Substitutions in a nanobody against an EVE domain-containing protein

The target was an EVE domain-containing protein from Gammaproteobacteria.

Target sequence: MAKWLVKTEPSECGIDDFARQPEGVIPWDGVRNYQARNFLAQMQEGDLVFIYHSSCKRIGIAGIVRVVKSAYPDPSQFNPESPYYDPKSTAEKPRWQAVDLQFERKLPALIPLDSLKAMPELSELALVRRGSRLSVMPVSDAEWQQILHLVD

Starting nanobody sequence, numbered sequentially along the chain: EVQLVESGGGLVQPGGSLRLSCAASGFSSIYDYSIHWVRRAPGKGEELVARIIPYLGATYYADSVKGRFTISADISKNTAYLQMNSLRVEDTAVYYCARGAGNPGGGPDPPPPDHWGQGTLVTVSS

Predicted structure:
């Protein structure tokens, strides 16, 4: 079981959207960075994912979701009305992927970015490295446990 | 052409209620999009007040309006609503309806809403 982190603006979709429908499925679509897309393609059903709230008042890790469907072509790339439309994508060679996520757990307290940056054990995590814009990233088992120790 | 038409604004006393409507046309359904209510008060910037993504069943509210405002959508009428209760003087603003993408994986920098209404004025004054 691999571990991941995804970034989102909670006004678009945050941990509370998952928590309101814990048996529901939310497609994680709209990813348009090649590195992030490649990480989505590696996700497997049962993998765990931190939801990181960004571009908002309270920035940090807010909860955990589970992968319930592995990567498939992101339908928004084919819709000309979508801002995520890609005219270079075809059904035969789709450029972009989505996964389906389901609520696992809301953390008892949001873990602020500053707390994560203060941990030398996380120095290799893309989230805390200066200048990183990556919205989907792997989290090692050791990093995952270190992060959870902040709130468990 | 995509159009969003706001209605329901007006003058109301503190503690009162208003219901804003955002009638959409020019695209198949609001079900597939994010519908935002954004307000702009004199001398202040834009504030996202509430957002609904009907196909996800997802809603968002600014802290300043939580518990007082309710966003909803009637898909059969292609219309979103903002029910504003317990209104305060500081809620005075022009309220705009806007269409966003509604794609959760768009990351920390989603594209801005691509279509906006012309706004409806809400004045809360005794």
């Amino acid at each position: 079981m691999a571990k991941w982190l995804v970034k989102t603006e909670p006004s678009e979709c945050g941990i509370d959207d998952f928590a309101r429908q814990p048996e529901g499925v939310i497609p994680w679509d709209g990813v348009r960075n090649y590195q992030a897309r490649n990480f989505l393609a590696q996700m497997q059903e049962g993998d765990l994912v931190f939801i990181y709230h960004s571009s908002c008042k309270r920035i940090g890790i807010a909860g955990i979701v589970r992968v319930v469907k592995s990567a498939y072509p992101d339908p928004s790339q084919f819709n000309p009305e979508s801002p995520y439309y890609d005219p270079k994508s075809t059904a035969e060679k789709p450029r972009w992927q989505a996964v389906d996520l389901q609520f696992e757990r809301k953390l008892p307290a949001l873990i602020p970015l500053d707390s994560l940056k203060a941990m030398p054990e996380l120095s290799e995590l893309a989230l805390v490295r200066r200048g990183s814009r990556l919205s989907v990233m792997p989290v090692s088992d050791a990093e995952w446990q270190q992060i959870l120790h902040l709130v468990d | 052409e995509v159009q969003l038409v706001e209605s329901g604004g007006g003058l109301v006393q503190p503690g009162g209620s208003l219901r804003l409507s955002c009638a959409a046309s020019g695209f198949s359904s609001i079900y597939d999009y994010s519908i935002h209510w954004v307000r702009r008060a004199p001398g202040k910037g834009e504030e996202l007040v509430a957002r609904i993504i009907p196909y996800l069943g997802a809603t968002y509210y600014a802290d300043s309006v939580k518990g007082r405002f309710t966003i909803s959508a009637d898909i059969s009428k292609n219309t979103a609503y903002l029910q504003m209760n317990s209104l305060r003087v500081e809620d005075t603003a022009v309220y705009y309806c806007a269409r966003g993408a509604g794609n959760p994986g768009g990351g920390p920098d989603p594209p801005p809403p691509d279509h906006w209404g012309q706004g409806t004025l809400v004045t809360v004054s005794s």

All structures and effects on binding were computed by a model rather than measured.

The first design carried P108G in the nanobody's CDR3 and underperformed the starting sequence in silico. P108 had rested against target K7 and made a backbone hydrogen bond to target S55. Glycine removes the ring and frees the backbone, which may have loosened the loop, but the variant could not be placed reliably on the target.

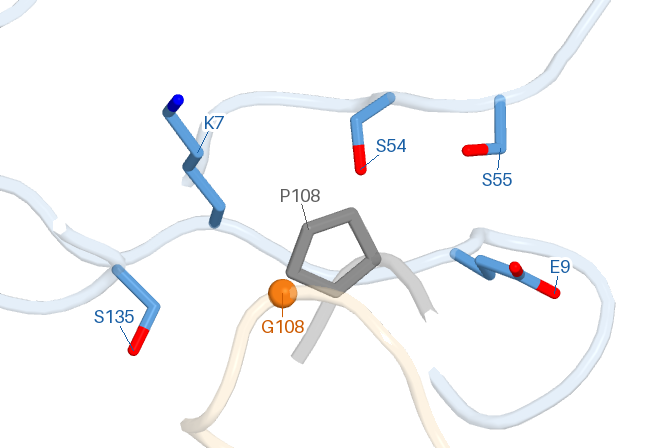
P108G is shown with the old side chain in gray, the new residue in orange, and target K7, E9, S54, S55 and S135 in blue. These views use one predicted model apiece and draw its polar contacts as dashes; the description keeps to bonds found in a majority of the models.

G107Q, one position earlier in CDR3, also came out behind the starting sequence in the prediction. G107 had only grazed target K7, T8, E9 and S135. No dependable pose emerged for the glutamine variant; the loop may have lacked room for a side chain or needed a bend that glycine adopts more easily.

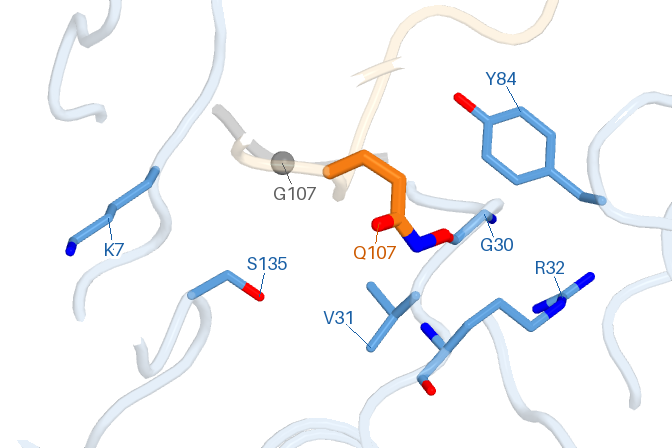
G107Q is shown with target K7, G30, V31, R32, Y84 and S135.

The CDR3 pair A101G/N103P was computed to be strongly unfavorable. Binder A101 had lain against target P83 and Y84, while binder N103 had hydrogen-bonded to target D29 and touched Y84. Glycine gives up a packing methyl group, and proline cannot donate a hydrogen bond. Either loss could have mattered, and the modelled complex was too uncertain to distinguish them.

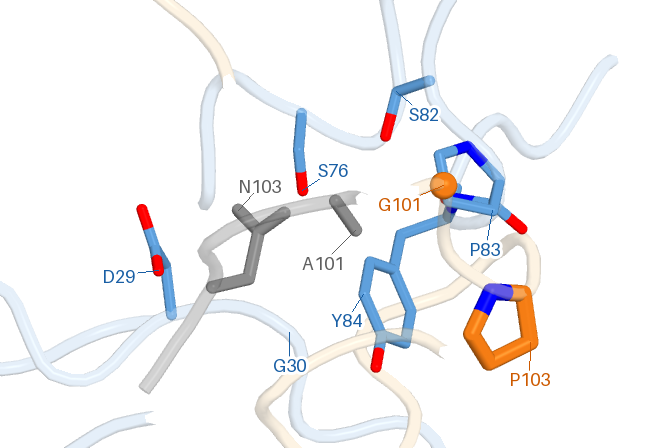
A101G/N103P is laid onto the earlier design's pose beside target D29, G30, P83 and Y84.

Combining two CDR3 substitutions as P108G/P110G gave a design that underperformed the starting sequence in silico. It removed both the ring beside target K7 and the ring that had packed against target E9 and E12. Its placement was uncertain, but adding glycines to an already glycine-rich loop plausibly made a single conformation harder to hold.

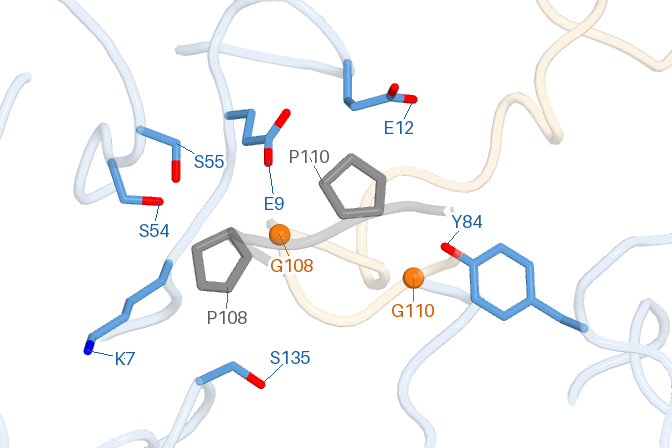
P108G/P110G is shown with target K7, E9, E12, S55 and Y84.

D114R reversed a charge near the end of CDR3 and came out behind in the prediction. D114 had made no consistent contact with the target, and the arginine variant had no reliable pose, so the contacts did not explain the result. The starting sequence remained the best design so far.

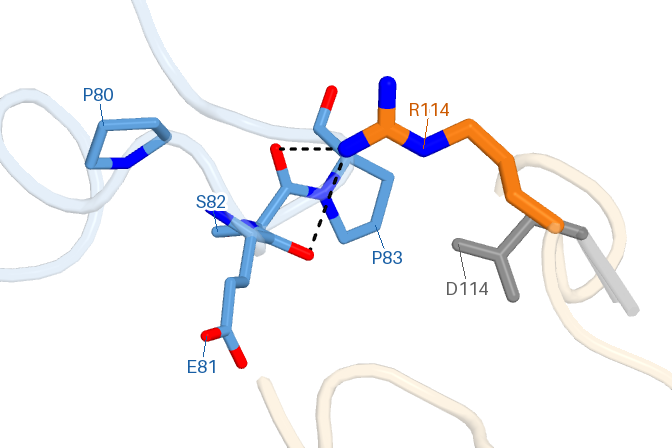
D114R is shown with target P80, E81, S82 and P83.

R99K, at the base of CDR3, outperformed the starting sequence in silico and was carried forward. Both side chains are positively charged, and both only brushed target E81. The new contacts appeared in CDR1, where binder S28 hydrogen-bonded to E81 through its backbone and side chain, and binder Y33 gained a hydrogen bond to target N79. The smaller lysine may have let CDR1 settle against this target loop.

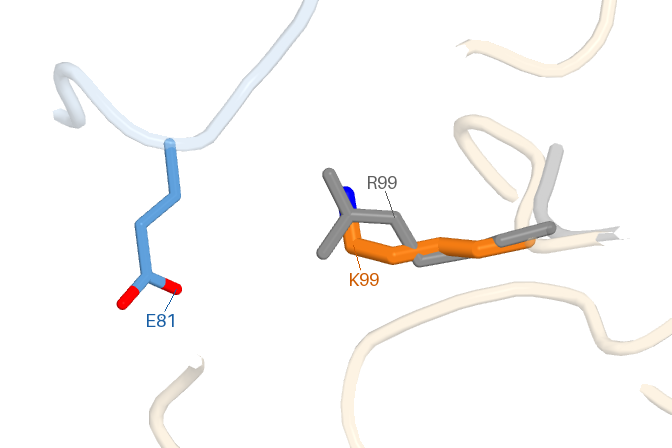
R99K is shown with target E81.

R51Q/N103F, spanning CDR2 and CDR3, fell far behind the R99K design in the prediction. Binder R51 had formed a salt bridge with target D17 and hydrogen bonds to the backbone of target S11 and E12. Glutamine is shorter and uncharged, while phenylalanine cannot reproduce the hydrogen bond from binder N103 to target D29. Both polar attachments were probably compromised, although no trustworthy pose showed this.

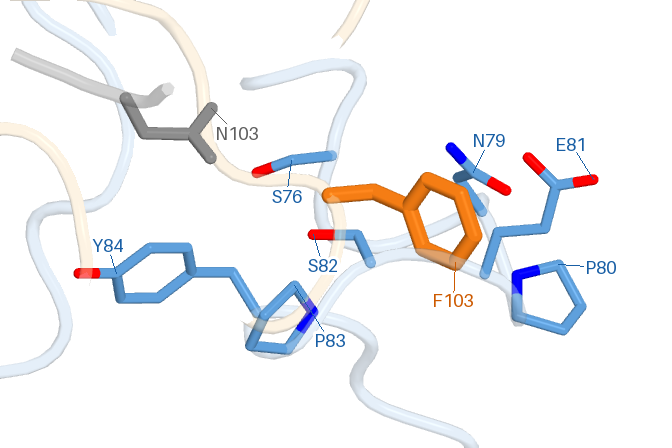
N103F, from R51Q/N103F, is laid onto the earlier design's pose near target S76, S82, P83 and Y84.

F27L/P111R changed CDR1 and CDR3 together and was computed to be much less favorable than the best design so far. Binder F27 had made only glancing contact with target E81, whereas binder P111 had packed against target P83 and Y84. A flexible, charged arginine seemed a poor match for those two rings, but the variant's placement was unresolved and the substitutions were not tested separately.

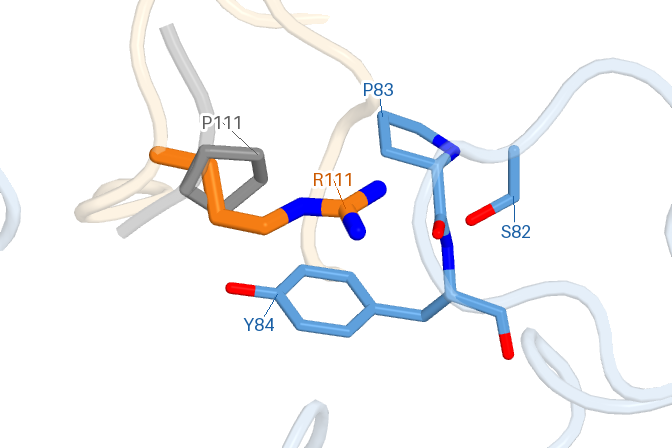
P111R, from F27L/P111R, is laid onto the earlier design's pose beside target S82, P83 and Y84.

The CDR1 pair F27L/Y33F came out ahead in the prediction and joined R99K in the best design so far. Binder L27 now packed against target E81. Without the tyrosine hydroxyl, binder position 33 exchanged hydrogen bonds to target N79 and E81 for packing against E81 and S82, which suggested that those bonds were dispensable. Elsewhere, target D29 gained a hydrogen bond from binder Y55 and lost a backbone one with binder G106, and binder Y60 lost contact with target P10. This design alone could not assign the gain to either substitution.

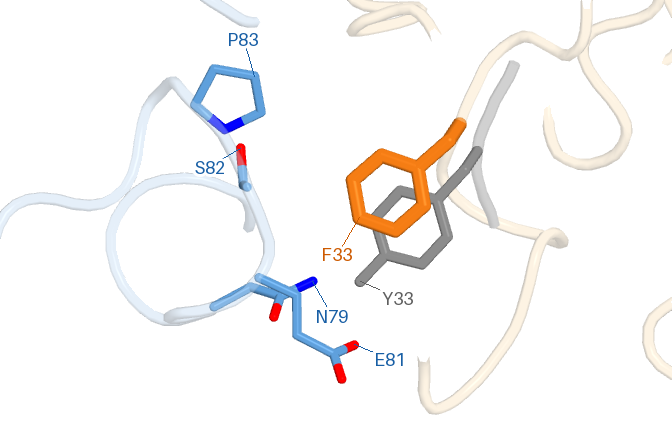
Y33F, from F27L/Y33F, is shown with target N79, E81, S82 and P83.

With I53P in CDR2, the nanobody underperformed by a wide margin in silico. I53 had scarcely reached target E12, and proline made no stable contact. The larger losses were among its neighbors: the salt bridge from binder R51 to target D17 disappeared, as did the hydrogen bonds from binder Y55 to target D29 and from the binder L56 backbone to target Q21. Proline restricts the backbone and lacks an amide hydrogen, so it probably distorted the loop that presented these residues.

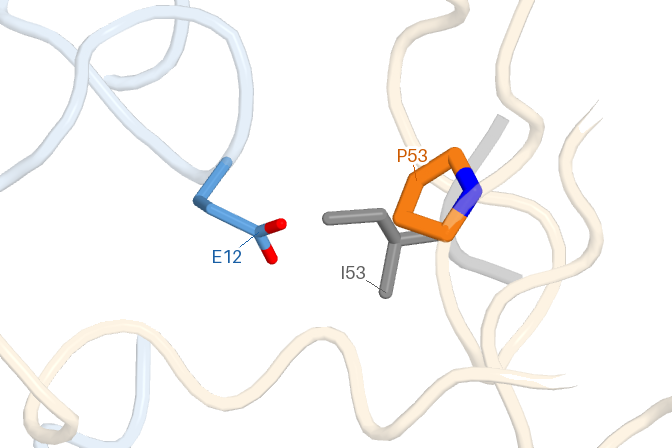
I53P is shown with target E12.

G105L/G107L placed two leucines in CDR3 and was computed to be highly unfavorable. Binder G105 had made a backbone-to-backbone hydrogen bond with target D29, and binder G107 had skimmed target K7, T8, E9 and S135. Such a close approach of main chains may have left no space for branched side chains, though the variant gave no reliable complex in which to check this.

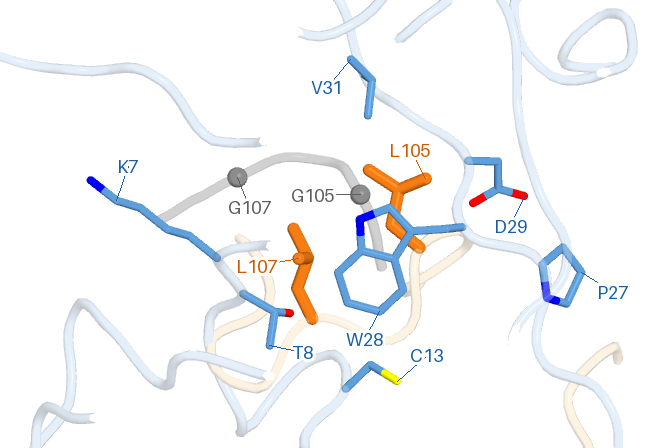
G105L/G107L is laid onto the earlier design's pose among target K7, T8, C13, W28 and D29.

F33P, in CDR1, came out far behind the best design so far in the prediction. The phenylalanine ring had lain against target E81 and S82, and the proline variant could not be positioned with confidence. Proline has much less reach than either aromatic residue tried here and may also have strained the backbone.

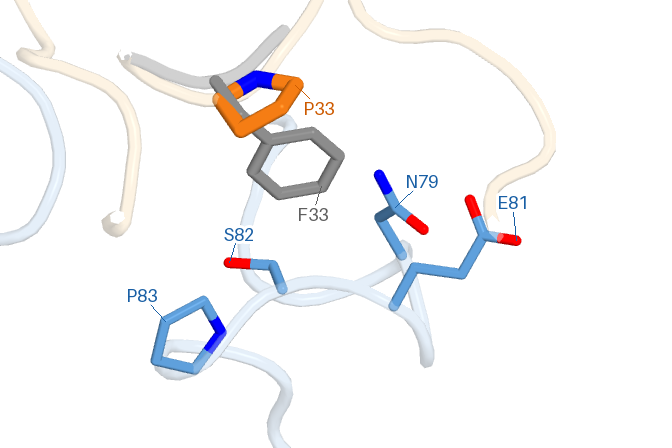
F33P is laid onto the earlier design's pose beside target N79, E81, S82 and P83.

The single CDR3 substitution N103H greatly underperformed in silico. Like asparagine, histidine hydrogen-bonded to target D29 and packed against D29 and Y84, and it also reached target G30 and S76. The contacts therefore did not account for the decline. One possibility was that the larger ring fitted less comfortably than the compact amide.

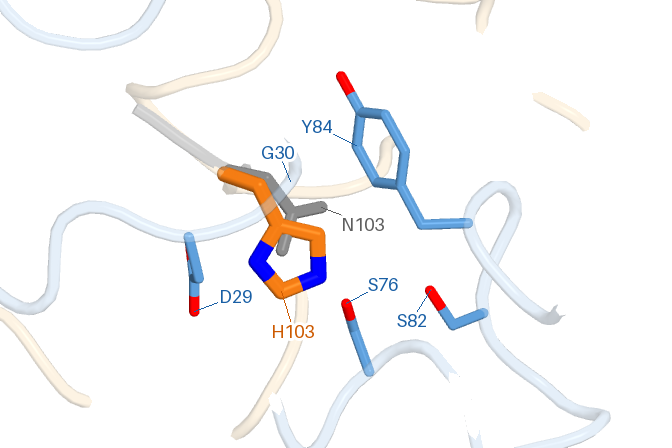
N103H is shown with target D29, G30, S76, S82 and Y84.

A58L/P108G, in CDR2 and CDR3, was computed to be favorable, and both substitutions were kept. Binder L58 retained alanine's contact with target D17 and extended to the hydrophobic target I26, which binder L56 ceased to touch. Binder G108 traded proline's packing against target K7 and its bond to target S55 for a backbone-to-backbone hydrogen bond with K7. Binder G106 and G107 formed similar bonds with target D29 and E9, respectively.

P108G alone had been unfavorable in the starting sequence. The leucine may have outweighed a cost of the glycine, or the added flexibility may have become useful in the altered background; without A58L alone, the question stayed open.

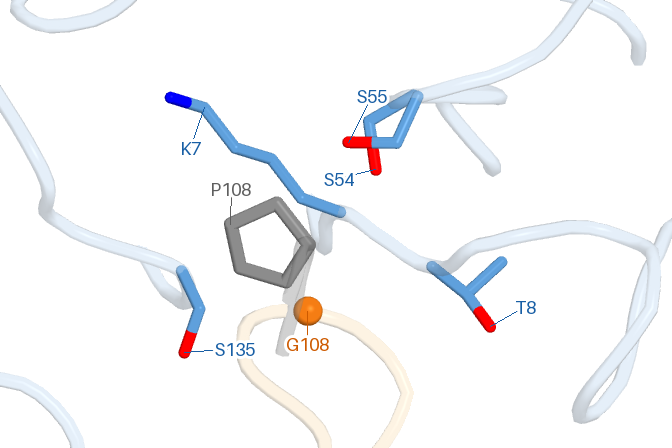
P108G, from A58L/P108G, is shown with target K7, T8, S54, S55 and S135.

L27F restored the original CDR1 residue, outperformed the best design so far in silico, and was retained. Both leucine and phenylalanine packed against target E81, so the contacts offered no clear reason, although the broader ring may have supported CDR1 better. The result hinted that Y33F had been the useful part of F27L/Y33F, with the caveat that the background had since changed.

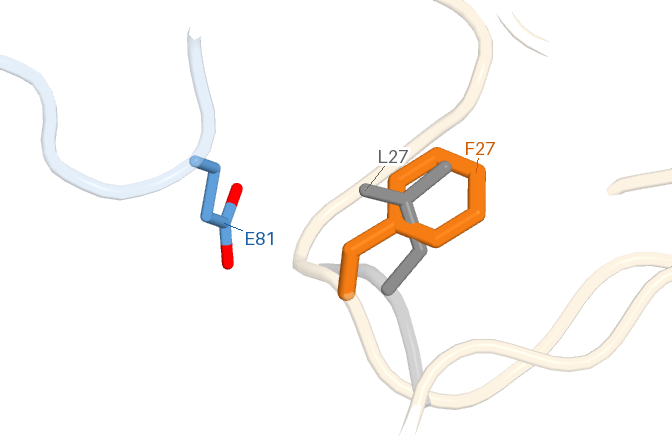
L27F is shown with target E81.

L56F, in CDR2, came out well behind in the prediction. Phenylalanine preserved leucine's backbone hydrogen bond to target Q21 and its packing against target P27, leaving the large decline unexplained by contacts. The bulkier, flatter side chain gained no new partner and may have matched the surface less well.

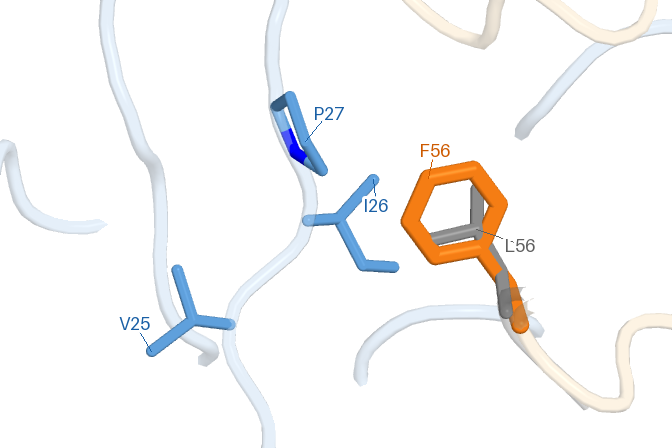
L56F is shown with target V25, I26 and P27.

At the same position, L56R was computed to be strongly unfavorable. Arginine kept the backbone bond to target Q21 and replaced the packing against target P27 with a hydrogen bond to its backbone and a salt bridge to target D29. In CDR3, binder P104 gained a backbone hydrogen bond to target T8 but lost contact with target I26, and binder G106 and G107 lost their backbone bonds to target D29 and E9. The new polar contacts apparently did not repay the lost packing and the disturbance to CDR3.

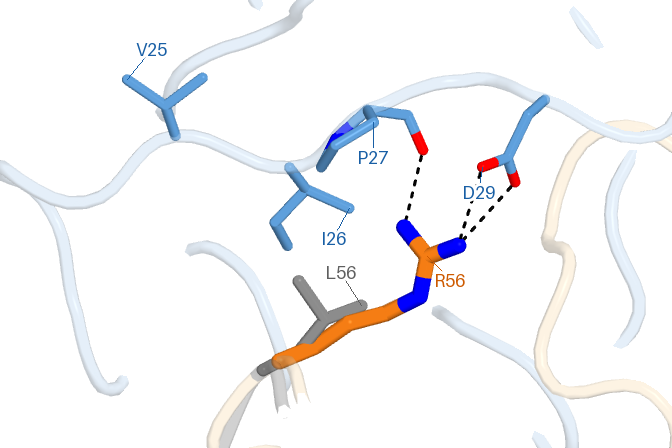
L56R is shown with target V25, I26, P27 and D29.

The best design overall was Y33F/A58L/R99K/P108G, which came out far ahead of the starting nanobody in the prediction and had a confidently modelled interface.

Final nanobody sequence: EVQLVESGGGLVQPGGSLRLSCAASGFSSIYDFSIHWVRRAPGKGEELVARIIPYLGLTYYADSVKGRFTISADISKNTAYLQMNSLRVEDTAVYYCAKGAGNPGGGGDPPPPDHWGQGTLVTVSS

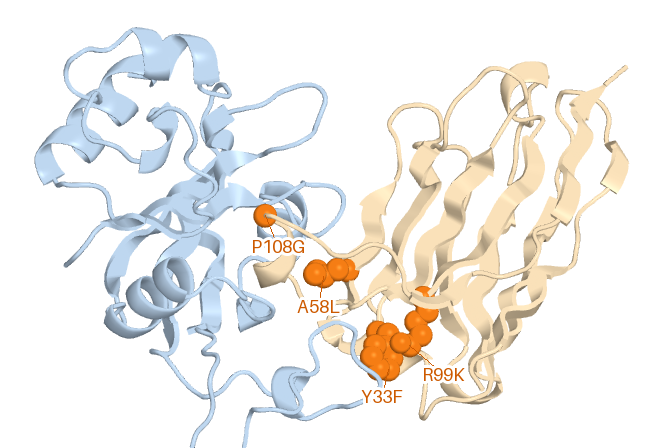
The whole final complex is shown with the target in pale blue, the nanobody in pale orange, and the side chains that differ from the start as orange spheres.

The predictions favored a binder that engaged this target through all three CDRs. In CDR1, phenylalanines at 27 and 33 and a hydrogen-bonding serine at 28 gathered around target E81, whose backbone also accepted a hydrogen bond from K99 of CDR3. In CDR2, the favored arrangement was a positively charged arginine at 51 for target D17 and the S11 and E12 backbone, with medium-sized aliphatic leucines at 56 and 58 against target P27 and I26.

In CDR3, the predictions favored compact residues. Binder A101 and P111 covered target Y84, the small amide of binder N103 bonded to target D29, binder P104 packed against target C13, I26 and W28, and binder P110 lay against target E9 and E12. Glycines at binder positions 105 to 108 paired their backbone with that of target D29, E9 and K7, although G108 came out ahead only in the company of L58 and the earlier retained substitutions.

The predictions argued against proline at binder position 33 or 53, glutamine at 107, histidine at 103, phenylalanine or arginine at 56, and arginine at 114. Paired substitutions also cautioned against leucines in the glycine stretch and against giving up binder R51, P110 or P111. Extra contacts from a larger side chain were no assurance of better predicted binding, and keeping the shapes of the loops appeared to matter more.